# Designing a minibinder against a Streptomyces DUF6082 protein

A tryptophan sits among leucines in a helical stretch of our target, a DUF6082 family protein from Streptomyces, offering both a broad ring and a hydrogen-bond donor. Nearby lie more aromatic residues and a run of glutamates.

The target: MKTSLAVLGLVAVGAVQIAQKERHQRQTTEIAVARIHQDWLTHLTTHPNLAVLWAPKDLDAQQYVELLNANQQISSLGLRHRLGLARGQRLSYLATYLMGREHCRRYWQRFGAFREEEALGEKSREHFHEVMNDAYMAQQERKPADA

The starting binder, a 66-residue miniprotein: MSEFELVSIEKAKVKFKGKEYNVKYAIAKRDGKYYIFIAVELDNDENYEPSEEFSQKVAKQILEQQ

In silico complex, binder last:
Amino acid sequence: MKTSLAVLGLVAVGAVQIAQKERHQRQTTEIAVARIHQDWLTHLTTHPNLAVLWAPKDLDAQQYVELLNANQQISSLGLRHRLGLARGQRLSYLATYLMGREHCRRYWQRFGAFREEEALGEKSREHFHEVMNDAYMAQQERKPADA
Amino acid sequence: MSEFELVSIEKAKVKFKGKEYNVKYAIAKRDGKYYIFIAVELDNDENYEPSEEFSQKVAKQILEQQ
């Protein structure tokens, strides 16, 4: 059975419409999941008895809250980048701003390598990690160790 | 008003991108819905709060084991 060019054209248009709807729905779902995750990190920040069960053993409560806050800020920027709201020089500027903060640098020192592993195989996430890591490295050059 | 209620903290082994991880996960309730929140247990006793993508795929694995 042969499919005419007109039938192929109609199928292609329908597939594009379905793909656009699915992408929009995926973005809406991604934003909802990110909000829930942000709510959880905030919950840990405001509930020290729960945070003790969750936190790394080597950190006190204030150090853990600072890492949670850094996670929230870096994750929020990552979401903005994946949604196309922070790209190019704007992304680089915002990444540099975050890495100017000590607790964001401490977060990246501890967890940047794991975030790289999570990003492998997805270009947008790999690019975000590269921009964040470049900002981290540039900040380390501007604040040499006291020695 | 609308806050999570911790139900339990449990442990599991999961796979992500061909690697195996030890995780702990919190089951929490808010507004009549249940949520799973993941922390990856790293080798140096650190708990890493992973990405939403990692968390969703890992949560799916955990739920399918039930």

The binder lays its strands across the target's W40, W54 and F114, and follows them with a loop and a helix. Every structure and binding effect here is a computational judgment, drawn from a model's assessment of the interface rather than from measurement. Each candidate mutates the best design so far and is compared with it.

## 1. E to H at position 49

Predicted binding is stronger. In the binder's loop before the helix, the glutamate lies against target L41 and W54, hydrogen-bonding to W54 and Y64. Histidine gives up the W54 bond but reaches target L68, and its backbone bonds to N71. A neutral ring plausibly suits this greasy pocket better than a charge. The mutation is carried forward.

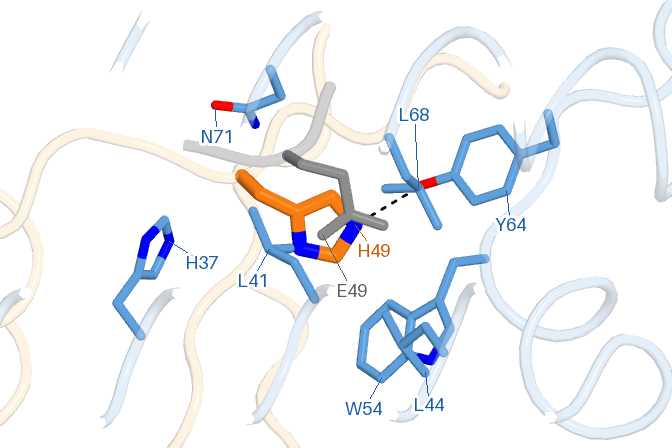
E to H at position 49 near target L41, W54 and Y64, with the old side chain gray, the new one orange and target residues blue. Throughout, dashed lines are the polar contacts of just the one model drawn; the description keeps to bonds found in a majority of the models.

## 2. F to H at position 4

This candidate is far less likely to bind, by the model. The phenylalanine, in the binder's opening loop, rests against target D39, W40 and H43. Histidine yields no reliable pose, suggesting that a smaller, polar ring is a poor substitute.

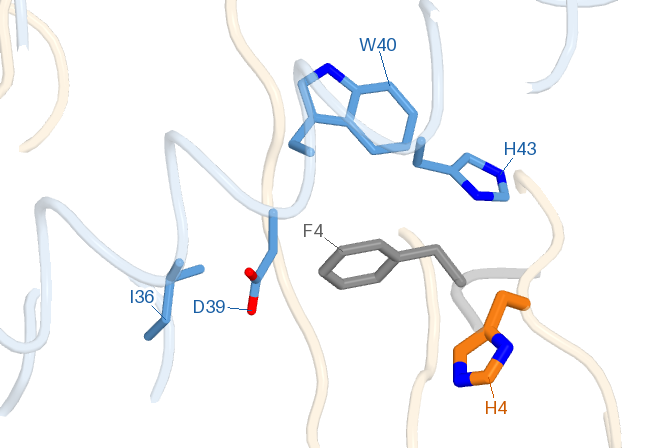
F to H at position 4, overlaid on the earlier pose beside target D39, W40 and H43.

## 3. F to R at position 4

The mutation is predicted to be severely damaging. Arginine could in principle pair with target D39, but the model cannot place this binder confidently. Charge apparently does not replace phenylalanine's fit against target W40.

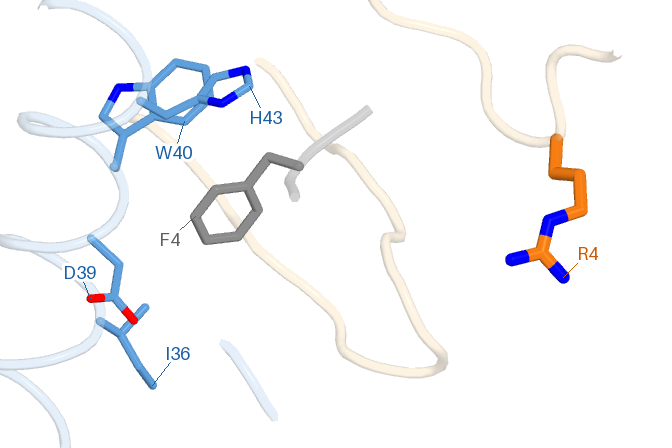
F to R at position 4, overlaid on the earlier pose beside target D39, W40 and H43.

## 4. H to T at position 49

Predicted binding falls sharply. Threonine retains contact with target L41 and the backbone bond to N71, but loses W54, L68 and the Y64 hydrogen bond. It is probably too short to span the pocket.

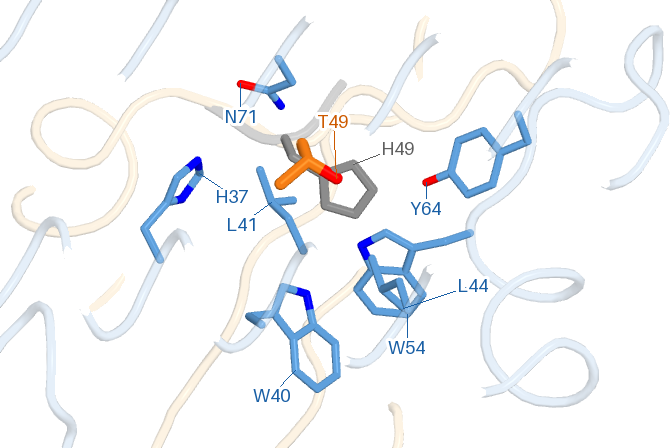
H to T at position 49, among target L41, W54, Y64 and N71.

## 5. L to Q at position 6 and F to I at position 37

Together, these strand mutations make predicted binding much weaker. Binder L6 only grazes target L50, and glutamine brushes W40, L50, L53 and W54. Binder F37 covers target I36 and W40, while isoleucine holds only W40. Either added polarity or lost ring surface could be responsible.

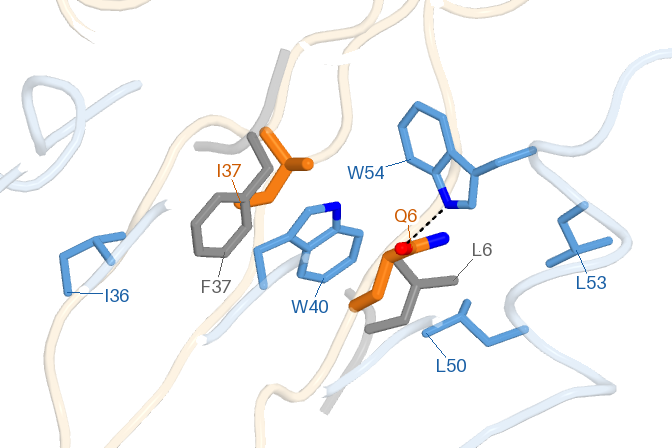
L to Q at position 6 and F to I at position 37, near target I36, W40 and L50.

## 6. L to F at position 6

By the model, binding becomes much less likely. Phenylalanine makes fuller contact with target L50 than leucine does, so the contacts do not explain the loss. Touching more of the target is no guarantee of improvement.

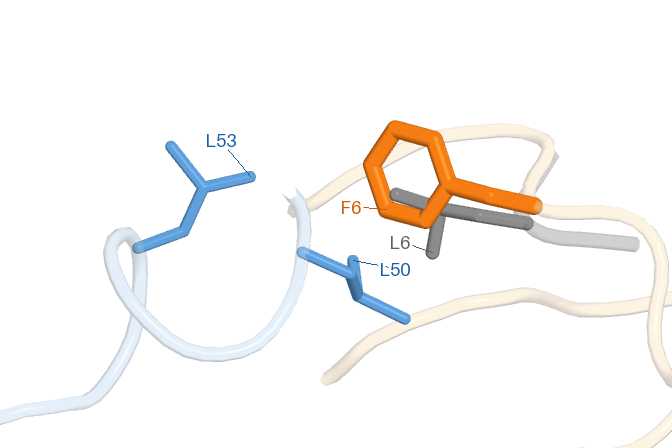
L to F at position 6, beside target L50 and L53.

## 7. Y to F at position 34

The mutation is predicted to be tolerated. Neither ring on the binder's third strand touches the target consistently, so the hydroxyl seems dispensable. With no gain, tyrosine stays.

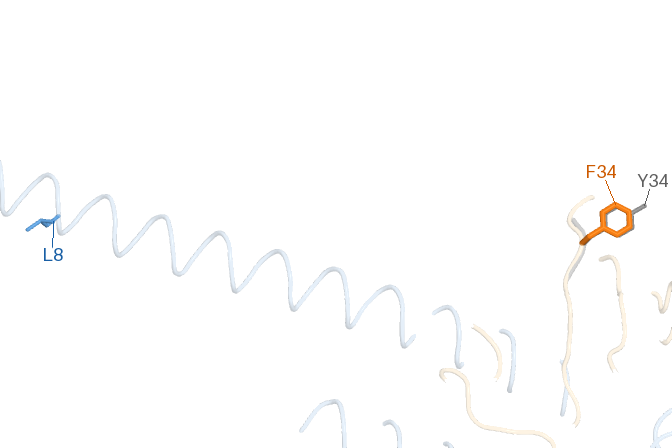
Y to F at position 34, with target L8.

## 8. S to Q at position 51

Predicted binding is far weaker. Just before the binder's helix, serine hydrogen-bonds to target E118 through both side chain and backbone. Glutamine makes no lasting contact, the pose moves, and binder I9 leaves target L53. The short serine probably secures this junction at a distance glutamine cannot match.

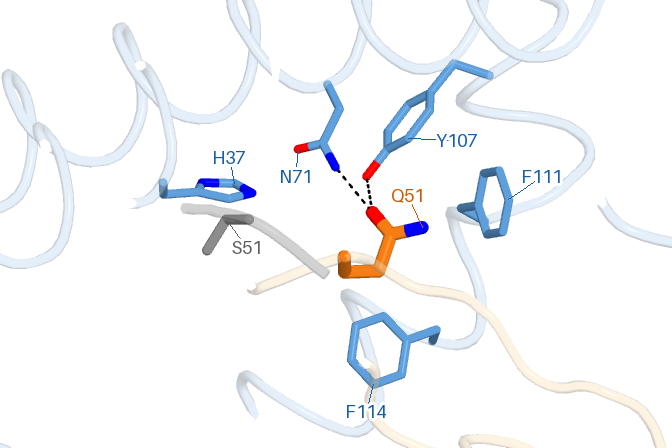
S to Q at position 51, with the old binder overlaid on the new pose near target H37, N71 and F111.

## 9. R to H at position 30

Binding is less likely, by the model. Arginine, on the binder's second strand, forms a salt bridge with target D39. Histidine loses it and only skims target I36, apparently gaining little in exchange.

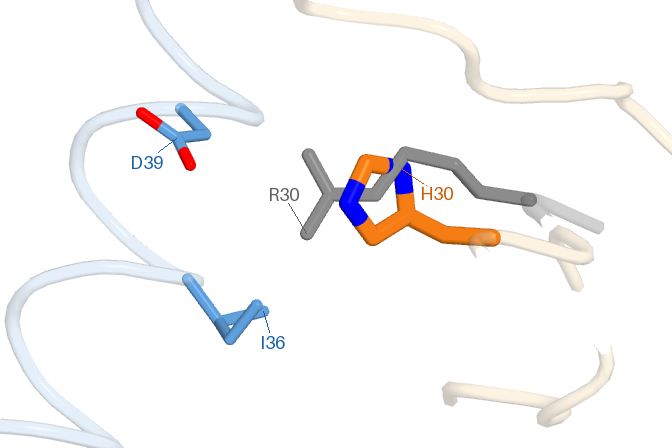
R to H at position 30, near target I36 and D39.

## 10. K to L at position 33

Predicted binding is essentially unchanged. Neither residue at this third-strand position has a stable target contact, which may explain why the charge matters so little. Lysine is retained.

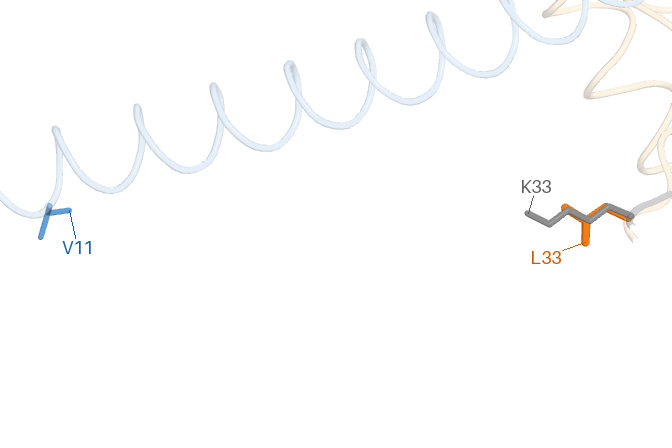
K to L at position 33, with target V11.

## 11. R to A at position 30

The mutation is predicted to be advantageous. Alanine also abandons the salt bridge to target D39 and makes no steady contact, but the binder settles differently. Binder F16 meets target E118, and binder K17 bonds to the backbone of target E117. Binder N47 trades the backbone of target W54 for R110, which loses its salt bridge with binder E46.

The benefit may come from this resettling, and the lost D39 bridge alone cannot explain histidine's result. This becomes the best design so far.

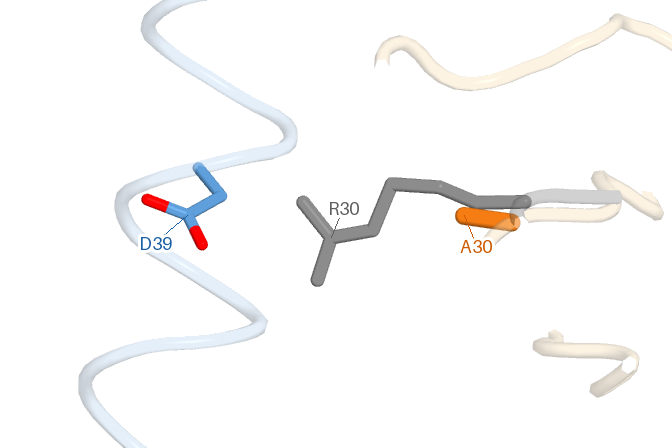
R to A at position 30, beside target D39.

## 12. H to L at position 49

This candidate is much less likely to bind, by the model. In the current pose, binder H49 lies against target Y107 and F111 and hydrogen-bonds to Y107. Leucine instead touches target Y64, with a backbone bond to N71, while binder N47 loses its packing with target R110 and F111. Hydrophobicity alone seems insufficient here.

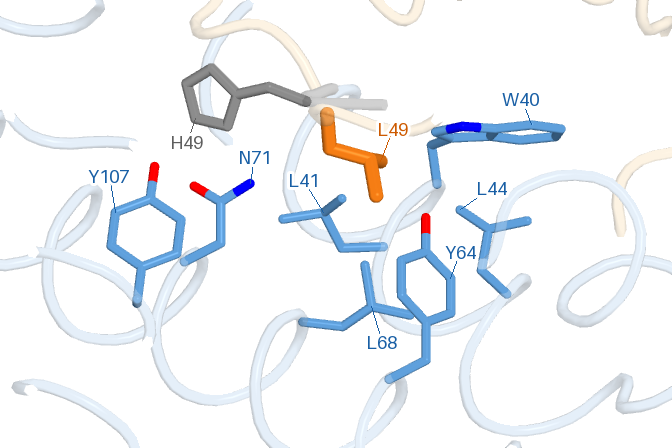
H to L at position 49, among target Y64, N71 and Y107.

## 13. K to R at position 17 and H to I at position 49

The pair is predicted to be heavily damaging. Binder K17, in a loop, bonds to the backbone of target E117, E118 and L120; arginine loses E118 but leans on L120. Isoleucine exchanges target Y107 and F111 for L41, W54 and N71, and the pose shifts. Losing histidine is a plausible cause, though this candidate cannot separate the mutations.

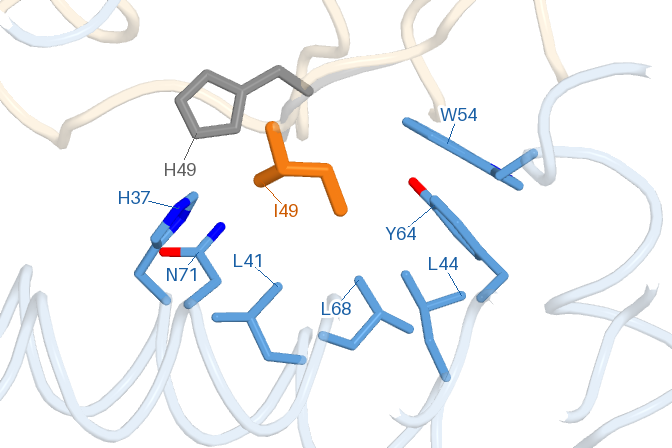
H to I at position 49, among target L41, W54 and N71.

## 14. F to M at position 4

Predicted binding drops steeply. Methionine touches the same target residues, D39, W40 and H43, so the contacts offer little explanation. Alongside histidine and arginine, it suggests a need for phenylalanine's flat, nonpolar ring.

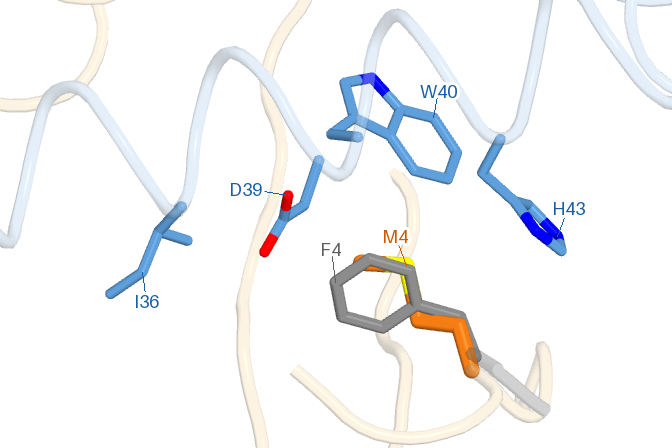
F to M at position 4, against target D39, W40 and H43.

## 15. Y to D at position 21 and Y to H at position 34

The model finds binding far less likely. Beforehand, binder Y21 rests on target F114, and binder Y34 now touches target T3; afterwards, no dependable pose emerges. Aspartate removes a ring and adds negative charge near target E117, a plausible problem, but histidine may contribute too.

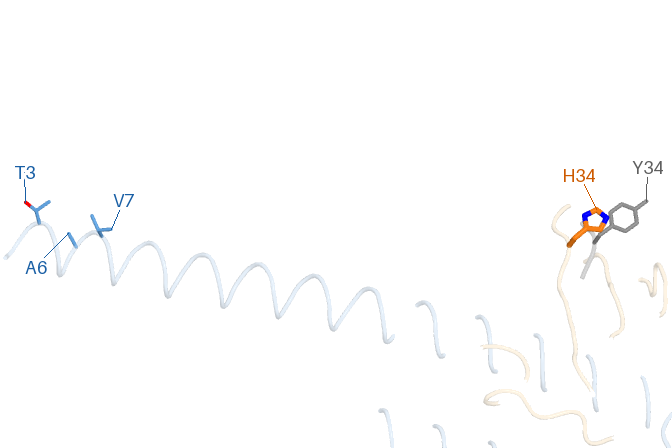
Y to H at position 34, near target T3, A6 and V7.

## 16. N to T at position 47 and L to K at position 63

Much weaker binding is predicted. The loop asparagine bonds to target R110 and touches F111, whereas threonine bonds to the backbone of W54. In the binder's helix, lysine loses leucine's contact with target L8. The pose changes and binder Y48 leaves target W54 and Y64 for F111 and F114. Neither mutation can be singled out.

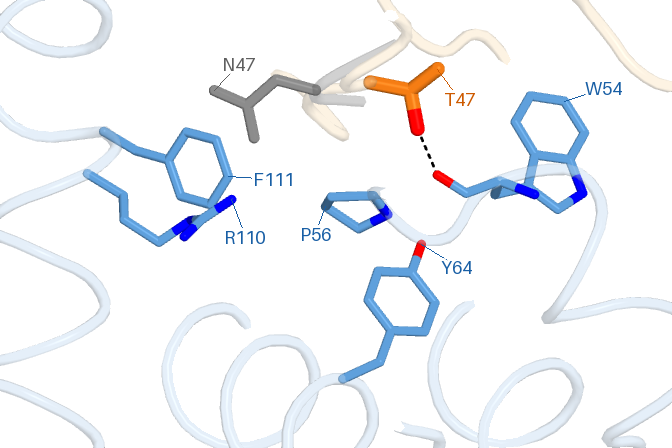
N to T at position 47, near target W54, R110 and F111.

## 17. D to Q at position 45

The predicted effect is neutral. This loop aspartate scarcely reaches target P56, and glutamine finds no regular partner, so little seems to be at stake. Aspartate stays.

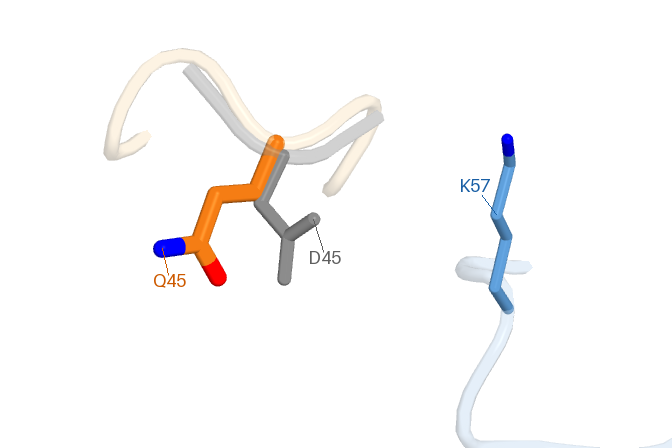
D to Q at position 45, beside target K57.

## 18. P to F at position 50 and E to Y at position 53

This candidate is more likely to bind, by the model. The loop proline touches target L41 and L68, with backbone bonds to H37 and N71. Phenylalanine keeps the N71 bond and nestles among target W40, L41, L44 and W54.

In the binder's helix, E53 forms a salt bridge with target R125 but sits close to the like charges of E118 and E122. Tyrosine lies along all of these and hydrogen-bonds to E122. Filling a hydrophobic pocket and easing repulsion could both help, though their shares are unknown. Both mutations are kept.

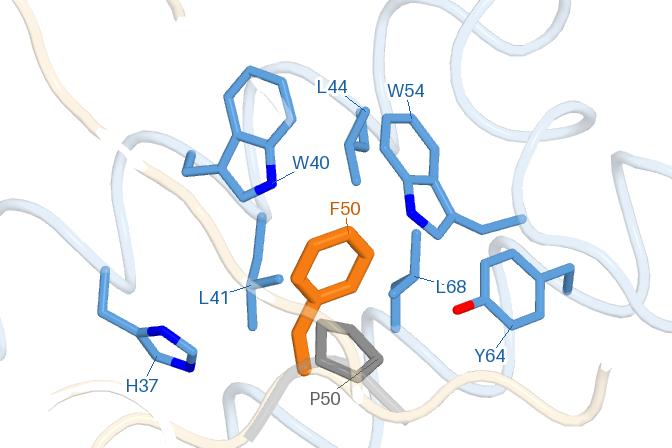
P to F at position 50, among target W40, L41, L44 and W54.

## What the predictions favor

Candidate 18 is the overall best, with a confidently modelled interface and much stronger predicted binding than the start. It carries R to A at position 30, E to H at 49, P to F at 50 and E to Y at 53.

Its sequence: MSEFELVSIEKAKVKFKGKEYNVKYAIAKADGKYYIFIAVELDNDENYHFSEYFSQKVAKQILEQQ

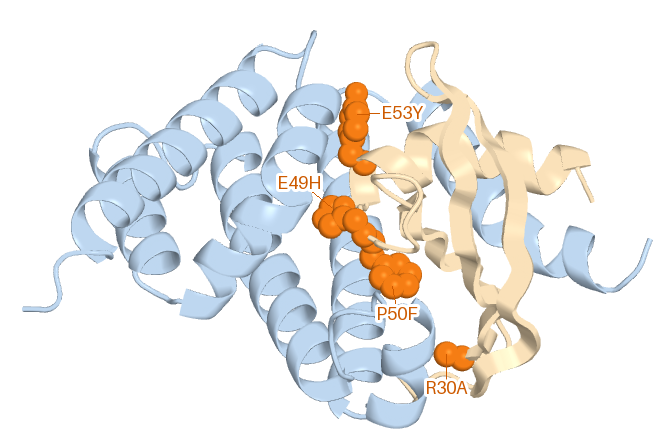
The final complex, with the target pale blue, the binder pale orange and side chains that differ from the start as orange spheres.

The predictions favor aromatic cover for this target's hydrophobic surfaces. Binder F4 belongs against target W40 and H43. The best design also places F37 over target I36 and W40, Y21 on F114, and F50 between W40 and W54, although those positions were only changed in pairs.

Polar positions appear to need a precise fit: histidine at binder 49, offering a ring and a hydrogen bond to target Y107, and a short serine at 51 for target E118. Around the target's glutamates, the best design keeps K17 and K19 and has an uncharged tyrosine at 53. At binder 30, small alanine is preferred even over a salt bridge.

The model argues against replacing binder F4, H49 or S51, putting histidine at 30, or enlarging L6 to phenylalanine. Conservative or peripheral swaps at 33, 34 and 45 offer no predicted gain.